The binder in this exercise covers a surface built mostly from loops on a TatD family hydrolase from Desulfosarcina. Histidines and charged side chains line much of it, beside a patch of proline, alanine, methionine and phenylalanine. All structures and binding outcomes described here are computed, not measured.

Target sequence: MKSILDSHVHLDLILRHHPHRLQWLKENSCAVVSWSYFEGVESVAQLEASLQAKADCIRTLTAAGLNCHYLAGIHPRSMPPDLKPSQIGPILEPFIDDPACLGIGEIGLETGDAREREVFVAQLEIGRRLLKRRKRIGVHTPRSDKRRITAVILEILDRFPELRPGLVVDHCTVETIGAVLEAGFWAGVTLSPAKTAWPEMTRIVSIHADQVDRIMCNTDSGSMFFEDAVRCRHRDDLPEALREKLFYLNASTFFNLN

Starting design, an 84-residue minibinder: MIIVKNLDDMKKFVSSLNEEQSVALARLAKKYSDKYPKDFAKESIRIKFFSDLEKLFGSDKVKVSDEYIKSKKEFKRFINFLFI

Structure prediction before any mutation:
Amino acid sequence: MKSILDSHVHLDLILRHHPHRLQWLKENSCAVVSWSYFEGVESVAQLEASLQAKADCIRTLTAAGLNCHYLAGIHPRSMPPDLKPSQIGPILEPFIDDPACLGIGEIGLETGDAREREVFVAQLEIGRRLLKRRKRIGVHTPRSDKRRITAVILEILDRFPELRPGLVVDHCTVETIGAVLEAGFWAGVTLSPAKTAWPEMTRIVSIHADQVDRIMCNTDSGSMFFEDAVRCRHRDDLPEALREKLFYLNASTFFNLN
Amino acid sequence: MIIVKNLDDMKKFVSSLNEEQSVALARLAKKYSDKYPKDFAKESIRIKFFSDLEKLFGSDKVKVSDEYIKSKKEFKRFINFLFI
Repeated sequence: MKSILDSHVHLDLILRHHPHRLQWLKENSCAVVSWSYFEGVESVAQLEASLQAKADCIRTLTAAGLNCHYLAGIHPRSMPPDLKPSQIGPILEPFIDDPACLGIGEIGLETGDAREREVFVAQLEIGRRLLKRRKRIGVHTPRSDKRRITAVILEILDRFPELRPGLVVDHCTVETIGAVLEAGFWAGVTLSPAKTAWPEMTRIVSIHADQVDRIMCNTDSGSMFFEDAVRCRHRDDLPEALREKLFYLNASTFFNLN
Repeated sequence: MIIVKNLDDMKKFVSSLNEEQSVALARLAKKYSDKYPKDFAKESIRIKFFSDLEKLFGSDKVKVSDEYIKSKKEFKRFINFLFI
């Protein structure tokens, strides 16, 4: 059985909407990293409760034999209206000490407005201070206006060059991944019917062969569940060594899980 | 049959789908998002999208209320639910 690490899921949503898939992940030797996203967050207190429930979910599922870890963070669509940037450190600090927490995520921009940028930068500052603890940063790029917003994200990241070895920019496409890799960051590609198809992934690898060690794949499974990490790990139209990198080794190296 | 009047009804519908059906829904949503990158939330496009959704899964399995279809806010919440 080949090892697989799905580098970006929402495991609390998988549990809620697709509980039978937890056994499926175990049967397929598919470890997961669950990034934080919460819908309808109306207060800092609700955000804190949601983060705690996520951590508890990961602890419970780890005890049940699932190979799972998480990132704690404030997604650009999960910002409560009463959130002040000074609160972000205290909100995230309890989770950073959890061995199951690999770092900060899902952070980034959705529309790129001033408040999103402020919260994004505040979380990058925290992640900068956590590099010596080998904690990582997972960054969202939006579906809408992806090329422009990814460029804005990279412009902000230009202020944080020390984060390059510990930050992954996710949801990359053939149109955006080149800029991410050129900037020196790790890149994530979400393979699913909703995002990037396998033929696009093979084009990405062909174009960026010299930078493939910084590319990792995932499904972003949560509200919907997709089998693409397992299915694509077993395709024979790319070399085994390359498939092992894309679906296991690169993410395992990035998250310090080898 | 599920009658969709709000986001919770839609979530129940999505959670009831097997893998092939989930793939079909994701492909339909991606098709519209790609074709209408700035206009997917327009009322005429929402009407067409939900019509195609009902056809895809069968009107005996899912019916989306006119009130839900006409709510731009509820549509945006649904799309955000599907695409994180």

The binder meets this surface through its first, second and fifth helices and its C-terminal tail. Each variant makes two substitutions in the baseline, the best design so far, so an outcome belongs to the pair.

## Variant 1: E19Y and S33N

Together, E19Y and S33N are predicted to improve binding. On the binder's second helix, Glu19 sits near the like charge of target Glu227, whereas Tyr19 lies against target Phe226, Glu227 and Arg231, plausibly replacing repulsion with packing. Binder Asn33 keeps the serine's hydrogen bond to target Arg143 and also packs against it. This variant becomes the baseline.

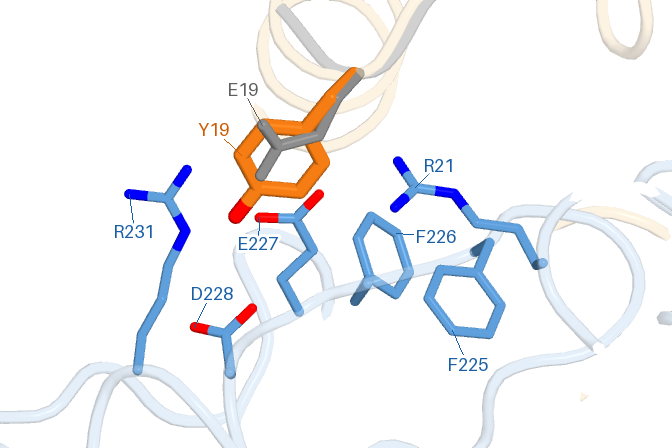
E19Y near target Phe226, Glu227 and Arg231, with the old side chain gray, the new one orange and target residues blue. Dashes in these pictures mark polar contacts in a single prediction; the description keeps to bonds found in a majority of the models.

## Variant 2: K11F and P37R

With K11F and P37R, predicted binding is reduced. In the binder's first helix, Phe11 still rests on target His17 but cannot form the lysine's salt bridge to target Glu39, a likely cost. Binder loop position 37 makes no lasting contact as either residue. The baseline stands.

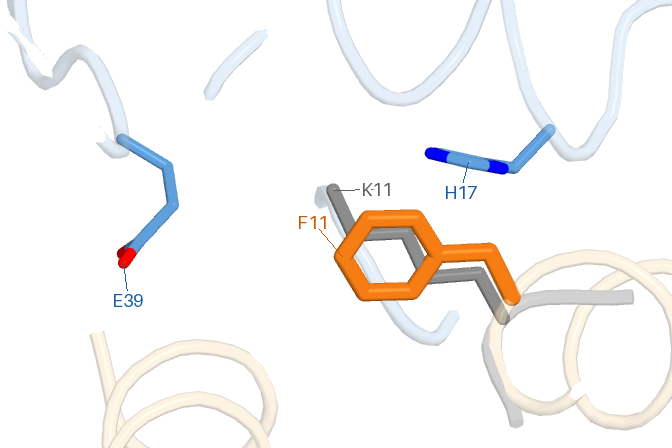
K11F beside target His17 and Glu39.

## Variant 3: Y19D and A26L

Y19D with A26L is predicted to impair binding, and both are dropped. Binder Asp19 forms a salt bridge with target Arg21, but gives up the ring's packing and puts negative charge back beside target Glu227. On the same helix, Ala26 fits against target Pro193, Ala194, Met224 and Phe226, while Leu26 keeps only the last two. Contacts also shift in the first helix and tail, suggesting that leucine's bulk unseats the binder.

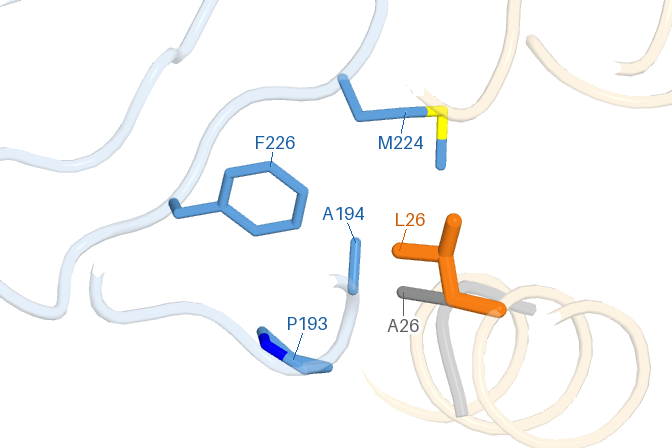
A26L among target Pro193, Ala194, Met224 and Phe226.

## Variant 4: V14W and N33T

Predicted binding is reduced by V14W and N33T. Trp14, in the binder's first helix, packs against target Met224, which valine only grazes. Binder Thr33, however, loses the asparagine's hydrogen bond and packing with target Arg143, which may outweigh that gain. Neither substitution is kept.

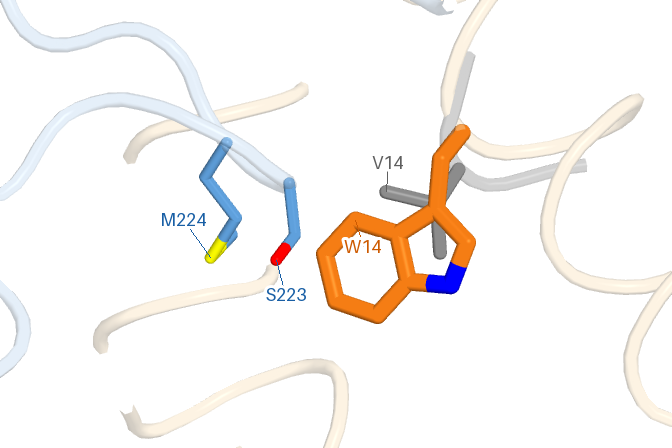
V14W near target Ser223 and Met224.

## Variant 5: R77N and N80Q

R77N and N80Q, both in the fifth helix, leave predicted binding essentially unchanged. Binder Arg77 only brushes target Glu39, so its replacement has little to lose. Binder Gln80 gives up the asparagine's backbone hydrogen bond and packing with the target's own Arg77, while binder Ile84 gains contact with target Ser223. The baseline stays.

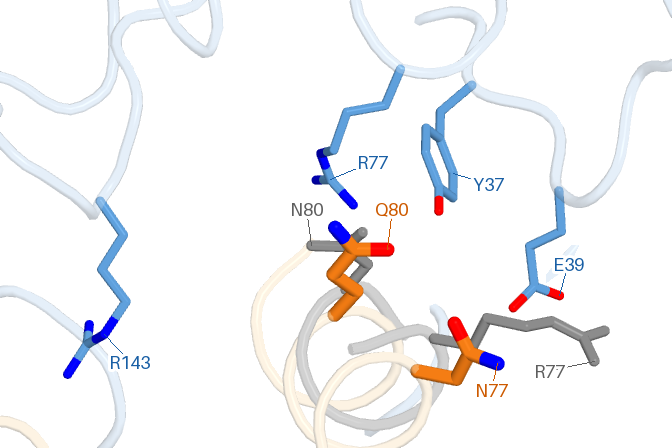
N80Q and R77N near target Glu39, Arg77 and Arg143.

## Variant 6: Y19E and F81Y

The pair Y19E and F81Y is predicted to impair binding. Tyr81, in the binder's fifth helix, keeps the phenylalanine's contacts with target His17 and Ser223, adds a hydrogen bond to His17 and reaches target Leu13 and Glu39. Binder Glu19 pairs with target Arg231, but leaves Phe226 and again faces the negative Glu227. Those drawbacks may dominate, and the variant is discarded.

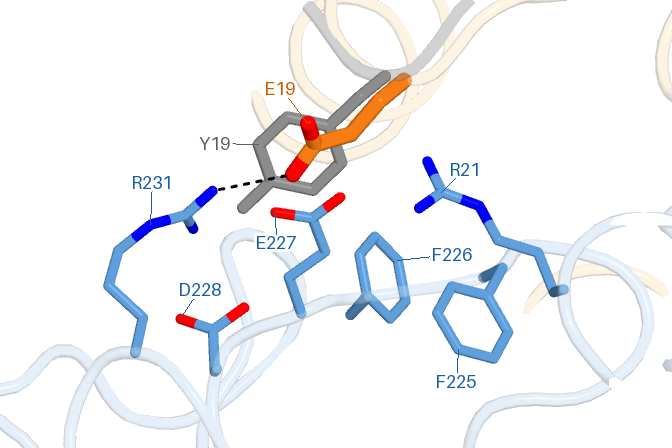
Y19E near target Phe226, Glu227 and Arg231.

## Variant 7: Y19I and L25G

For Y19I with L25G, predicted binding is reduced. Binder Ile19 touches target Glu227 but not Phe226 or Arg231, suggesting that being uncharged is not enough here. Binder Gly25 loses the leucine's faint contact with target Met224 and may also loosen the second helix. The baseline is retained.

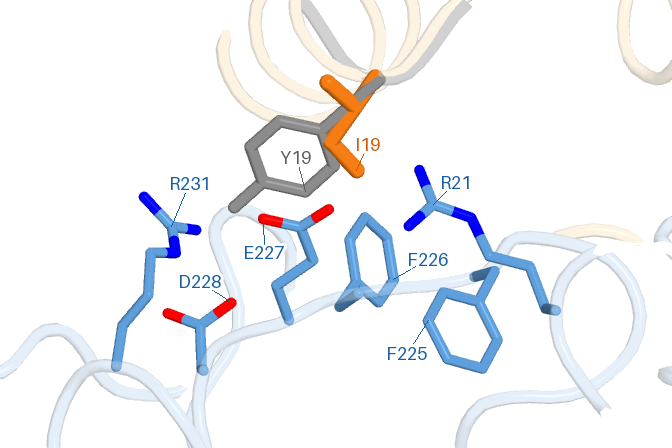
Y19I near target Phe226, Glu227 and Arg231.

## Variant 8: L25A and I84A

Trimming two side chains, L25A and I84A, is predicted to impair binding. Binder position 25 skims target Met224 either way. At the binder's C-terminus, Ala84 keeps the isoleucine's contact with target Tyr37 but loses His10, and neighboring Phe83 loses its backbone hydrogen bond to target Arg77. A smaller residue may anchor the tail less well. Both are set aside.

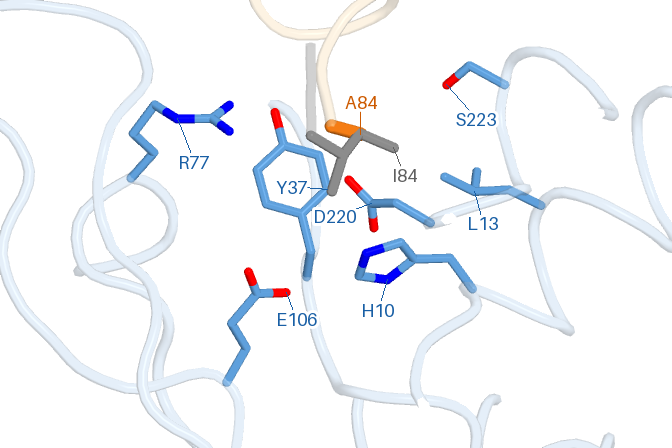
I84A near target His10, Tyr37 and Arg77.

## Variant 9: F83T and I84Y

Predicted binding is about the same with F83T and I84Y. Binder Tyr84 extends the packing to target Leu13 and Asp220 and adds hydrogen bonds to target Arg77, His140 and Ser223. Binder Thr83 hydrogen-bonds to target Arg143, but loses the ring's packing on Arg143 and Ala194 and the backbone bond to Arg77. Gains and losses may cancel, and the baseline holds.

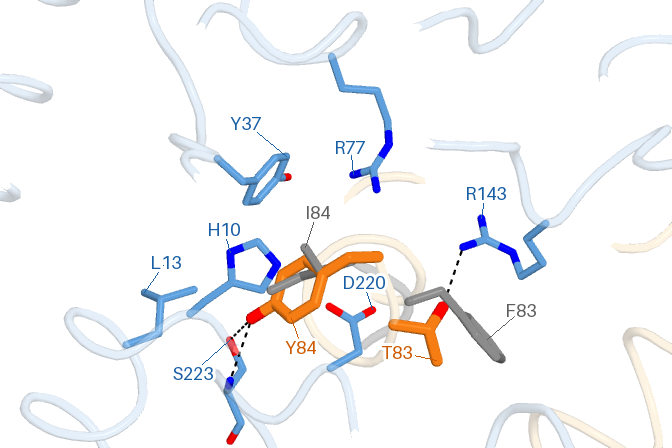
I84Y and F83T near target His10, Leu13, Tyr37, Arg143 and Asp220.

## Variant 10: A26G and N80D

A26G with N80D is predicted to improve binding. Binder Gly26 only grazes the four target residues that alanine packs against, while binder Lys30, a turn away, gains a hydrogen bond to the backbone of target Lys195. Glycine may let the helix settle closer. Binder Asp80 keeps the asparagine's contacts with target Arg77 and adds a charge that should suit an arginine. Both substitutions enter the baseline.

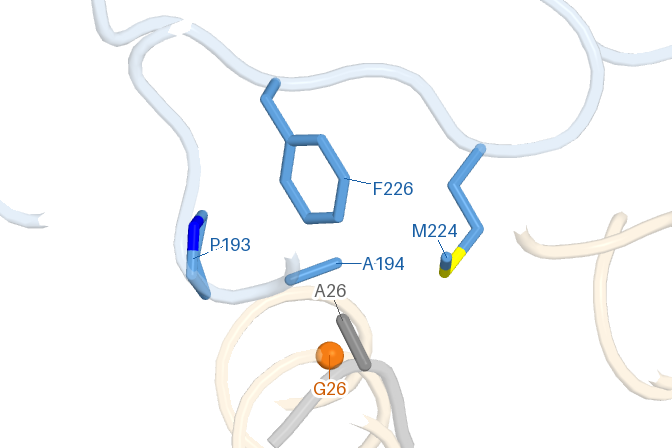
A26G facing target Pro193, Ala194, Met224 and Phe226.

## Variant 11: F40L and L82M

After F40L and L82M, predicted binding is effectively unchanged. Binder loop position 40 remains at the fringe of target Arg143, and Met82, in the fifth helix, rests on target Met224 as leucine does. These hydrophobic exchanges appear tolerated, but are not carried forward.

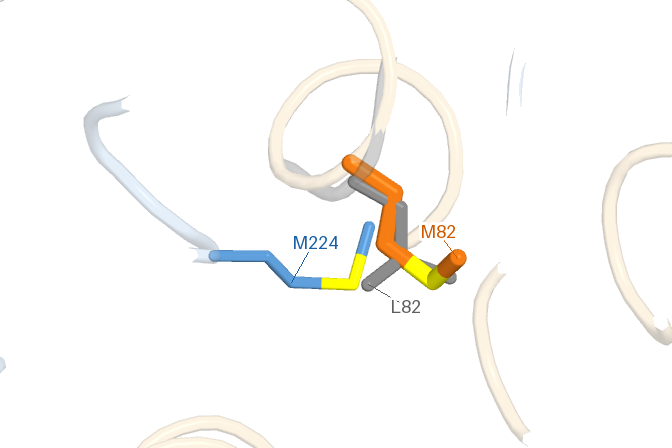
L82M against target Met224.

## Variant 12: K30M and I79R

Combining K30M and I79R is predicted to impair binding. Binder Met30 still touches target Ala194, but loses both packing and the backbone hydrogen bond with target Lys195, having no amine to donate. Arg79, in the binder's fifth helix, loses the isoleucine's light contact with target Arg143, perhaps through charge repulsion. The baseline remains.

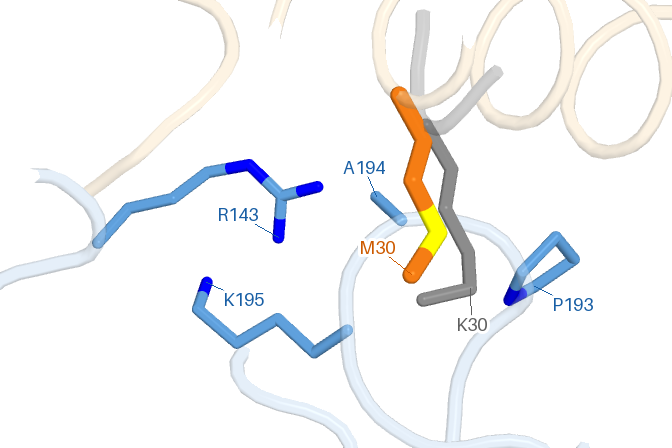
K30M near target Ala194 and Lys195.

## Variant 13: N33Y and I84S

With N33Y and I84S, predicted binding is reduced, so neither is adopted. Binder Tyr33 exchanges a hydrogen bond to target Arg143 for packing. Binder Ser84 keeps target Tyr37, but swaps packing on His10 for a backbone hydrogen bond and loses the backbone bond to Lys195. As with alanine, a small terminal residue may fill this site poorly.

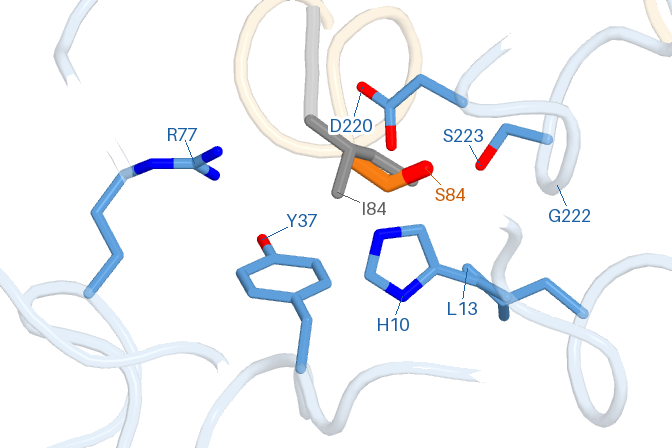
I84S near target His10 and Tyr37.

## Variant 14: K38L and F50L

Predicted binding is improved by K38L and F50L. Neither binder position, in a loop and the third helix respectively, makes a stable target contact before or after, so any effect is presumably indirect. Binder Asp39 now forms a salt bridge with target Arg143 and a hydrogen bond with Ser144, despite nearing the negative Glu110, while binder Asn33 loses its hydrogen bond to Arg143. The loop may have repositioned. This is the new baseline.

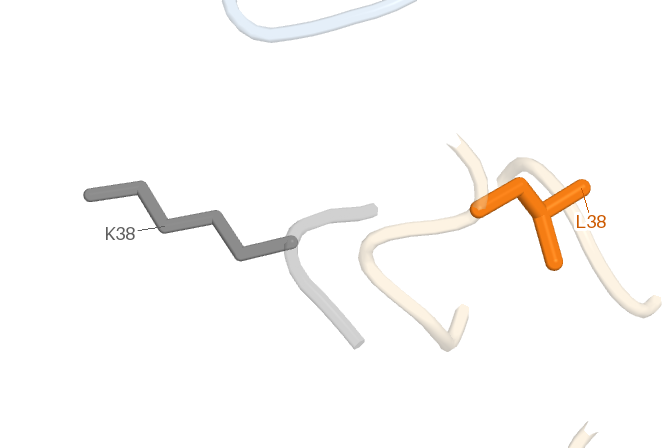
K38L, with the old binder overlaid on the new pose and no target residue near enough to draw.

## Variant 15: S22E and D39W

S22E and D39W together are predicted to impair binding. On the binder's second helix, Glu22 goes beyond the serine's glancing contacts, packing on target Met224 and hydrogen-bonding to target His18 and the Phe225 backbone. Binder Trp39, though, loses the aspartate's links to target Arg143 and Ser144, probably the greater effect. The baseline is kept.

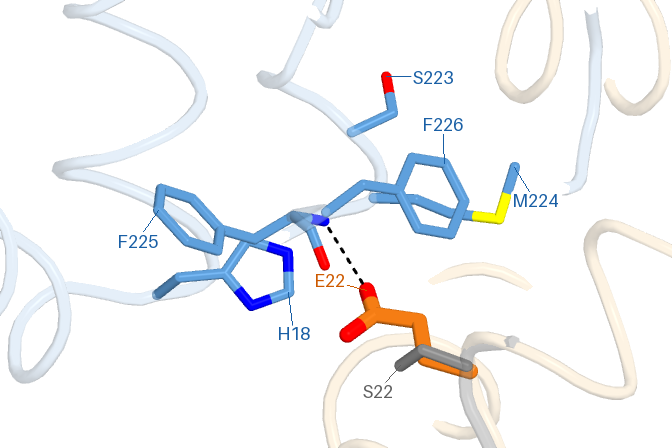
S22E near target His18, Met224 and Phe225.

## Variant 16: L7H and D80E

Predicted binding barely changes with L7H and D80E. His7, in the binder's first helix, hydrogen-bonds to target Glu39, which leucine scarcely reaches. Binder Asp80 by now forms salt bridges with target Arg77 and Arg143, whereas Glu80 only packs on Arg77. The new hydrogen bond may compensate, or retaining the charge may suffice. Neither substitution goes forward.

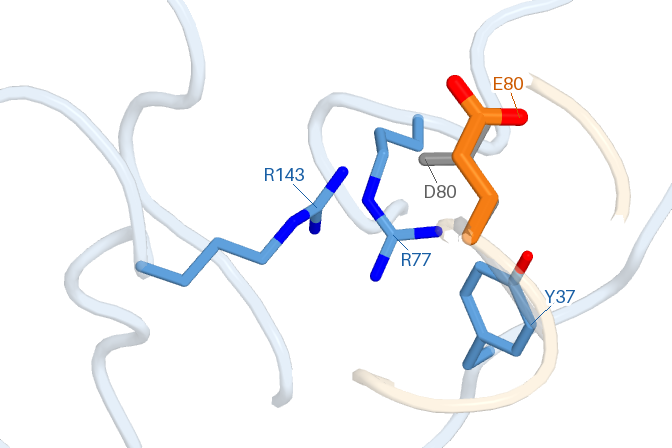
D80E near target Arg77 and Arg143.

## Variant 17: Y19F and D80N

Y19F plus D80N is predicted to impair binding. Lacking only the hydroxyl, binder Phe19 keeps target Glu227 but loses Phe226 and Arg231. Binder Asn80 retains its backbone bond and packing with target Arg77 and hydrogen-bonds to Arg143, but forfeits both salt bridges. Either loss could be responsible, and the baseline stands.

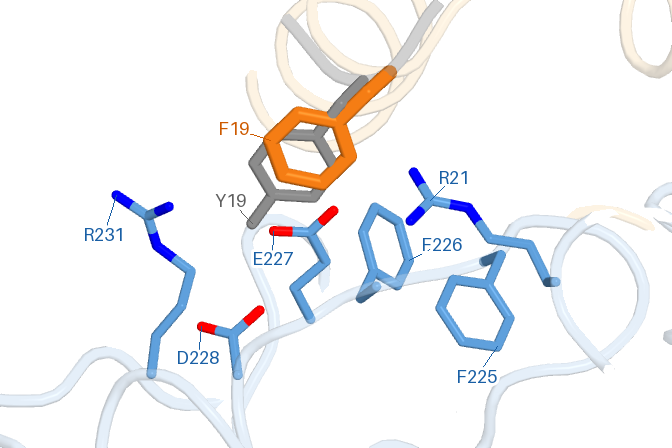
Y19F near target Phe226, Glu227 and Arg231.

## What the target asks of a binder

Variant 14 is the best overall, carrying E19Y, A26G, S33N, K38L, F50L and N80D. Its predicted binding is far better than the starting design's, and its interface is modelled with confidence.

Final design: MIIVKNLDDMKKFVSSLNYEQSVALGRLAKKYNDKYPLDFAKESIRIKFLSDLEKLFGSDKVKVSDEYIKSKKEFKRFIDFLFI

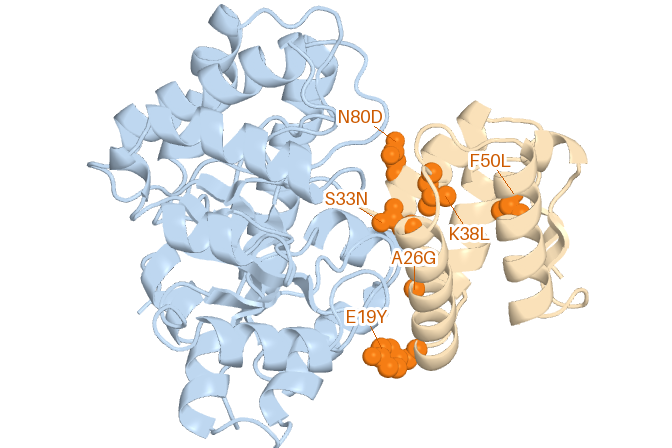
The final complex, with the target pale blue, the binder pale orange and changed side chains as orange spheres.

Because substitutions come in pairs, preferences at single positions are inferences. On the binder's second helix, the predictions favor tyrosine at 19 across target Phe226, Glu227 and Arg231, a very small residue at 26, lysine at 30 against target Lys195, and a small polar residue such as asparagine at 33. They favor negative charge at binder positions 39 and 80, facing the target's Arg143 and Arg77, and lysine at 11 opposite target Glu39.

Toward the binder's C-terminus, the modelled interface rests on Phe81 against target His17 and Ser223, leucine or methionine at 82 on target Met224, Phe83 on target Arg143 and Ala194, and a large residue at 84 against target His10 and Tyr37. The predictions argue against acids beside target Glu227, bulk at binder position 26, shrinking the terminal residue, and giving up the charged contacts of binder Lys11 and Asp39.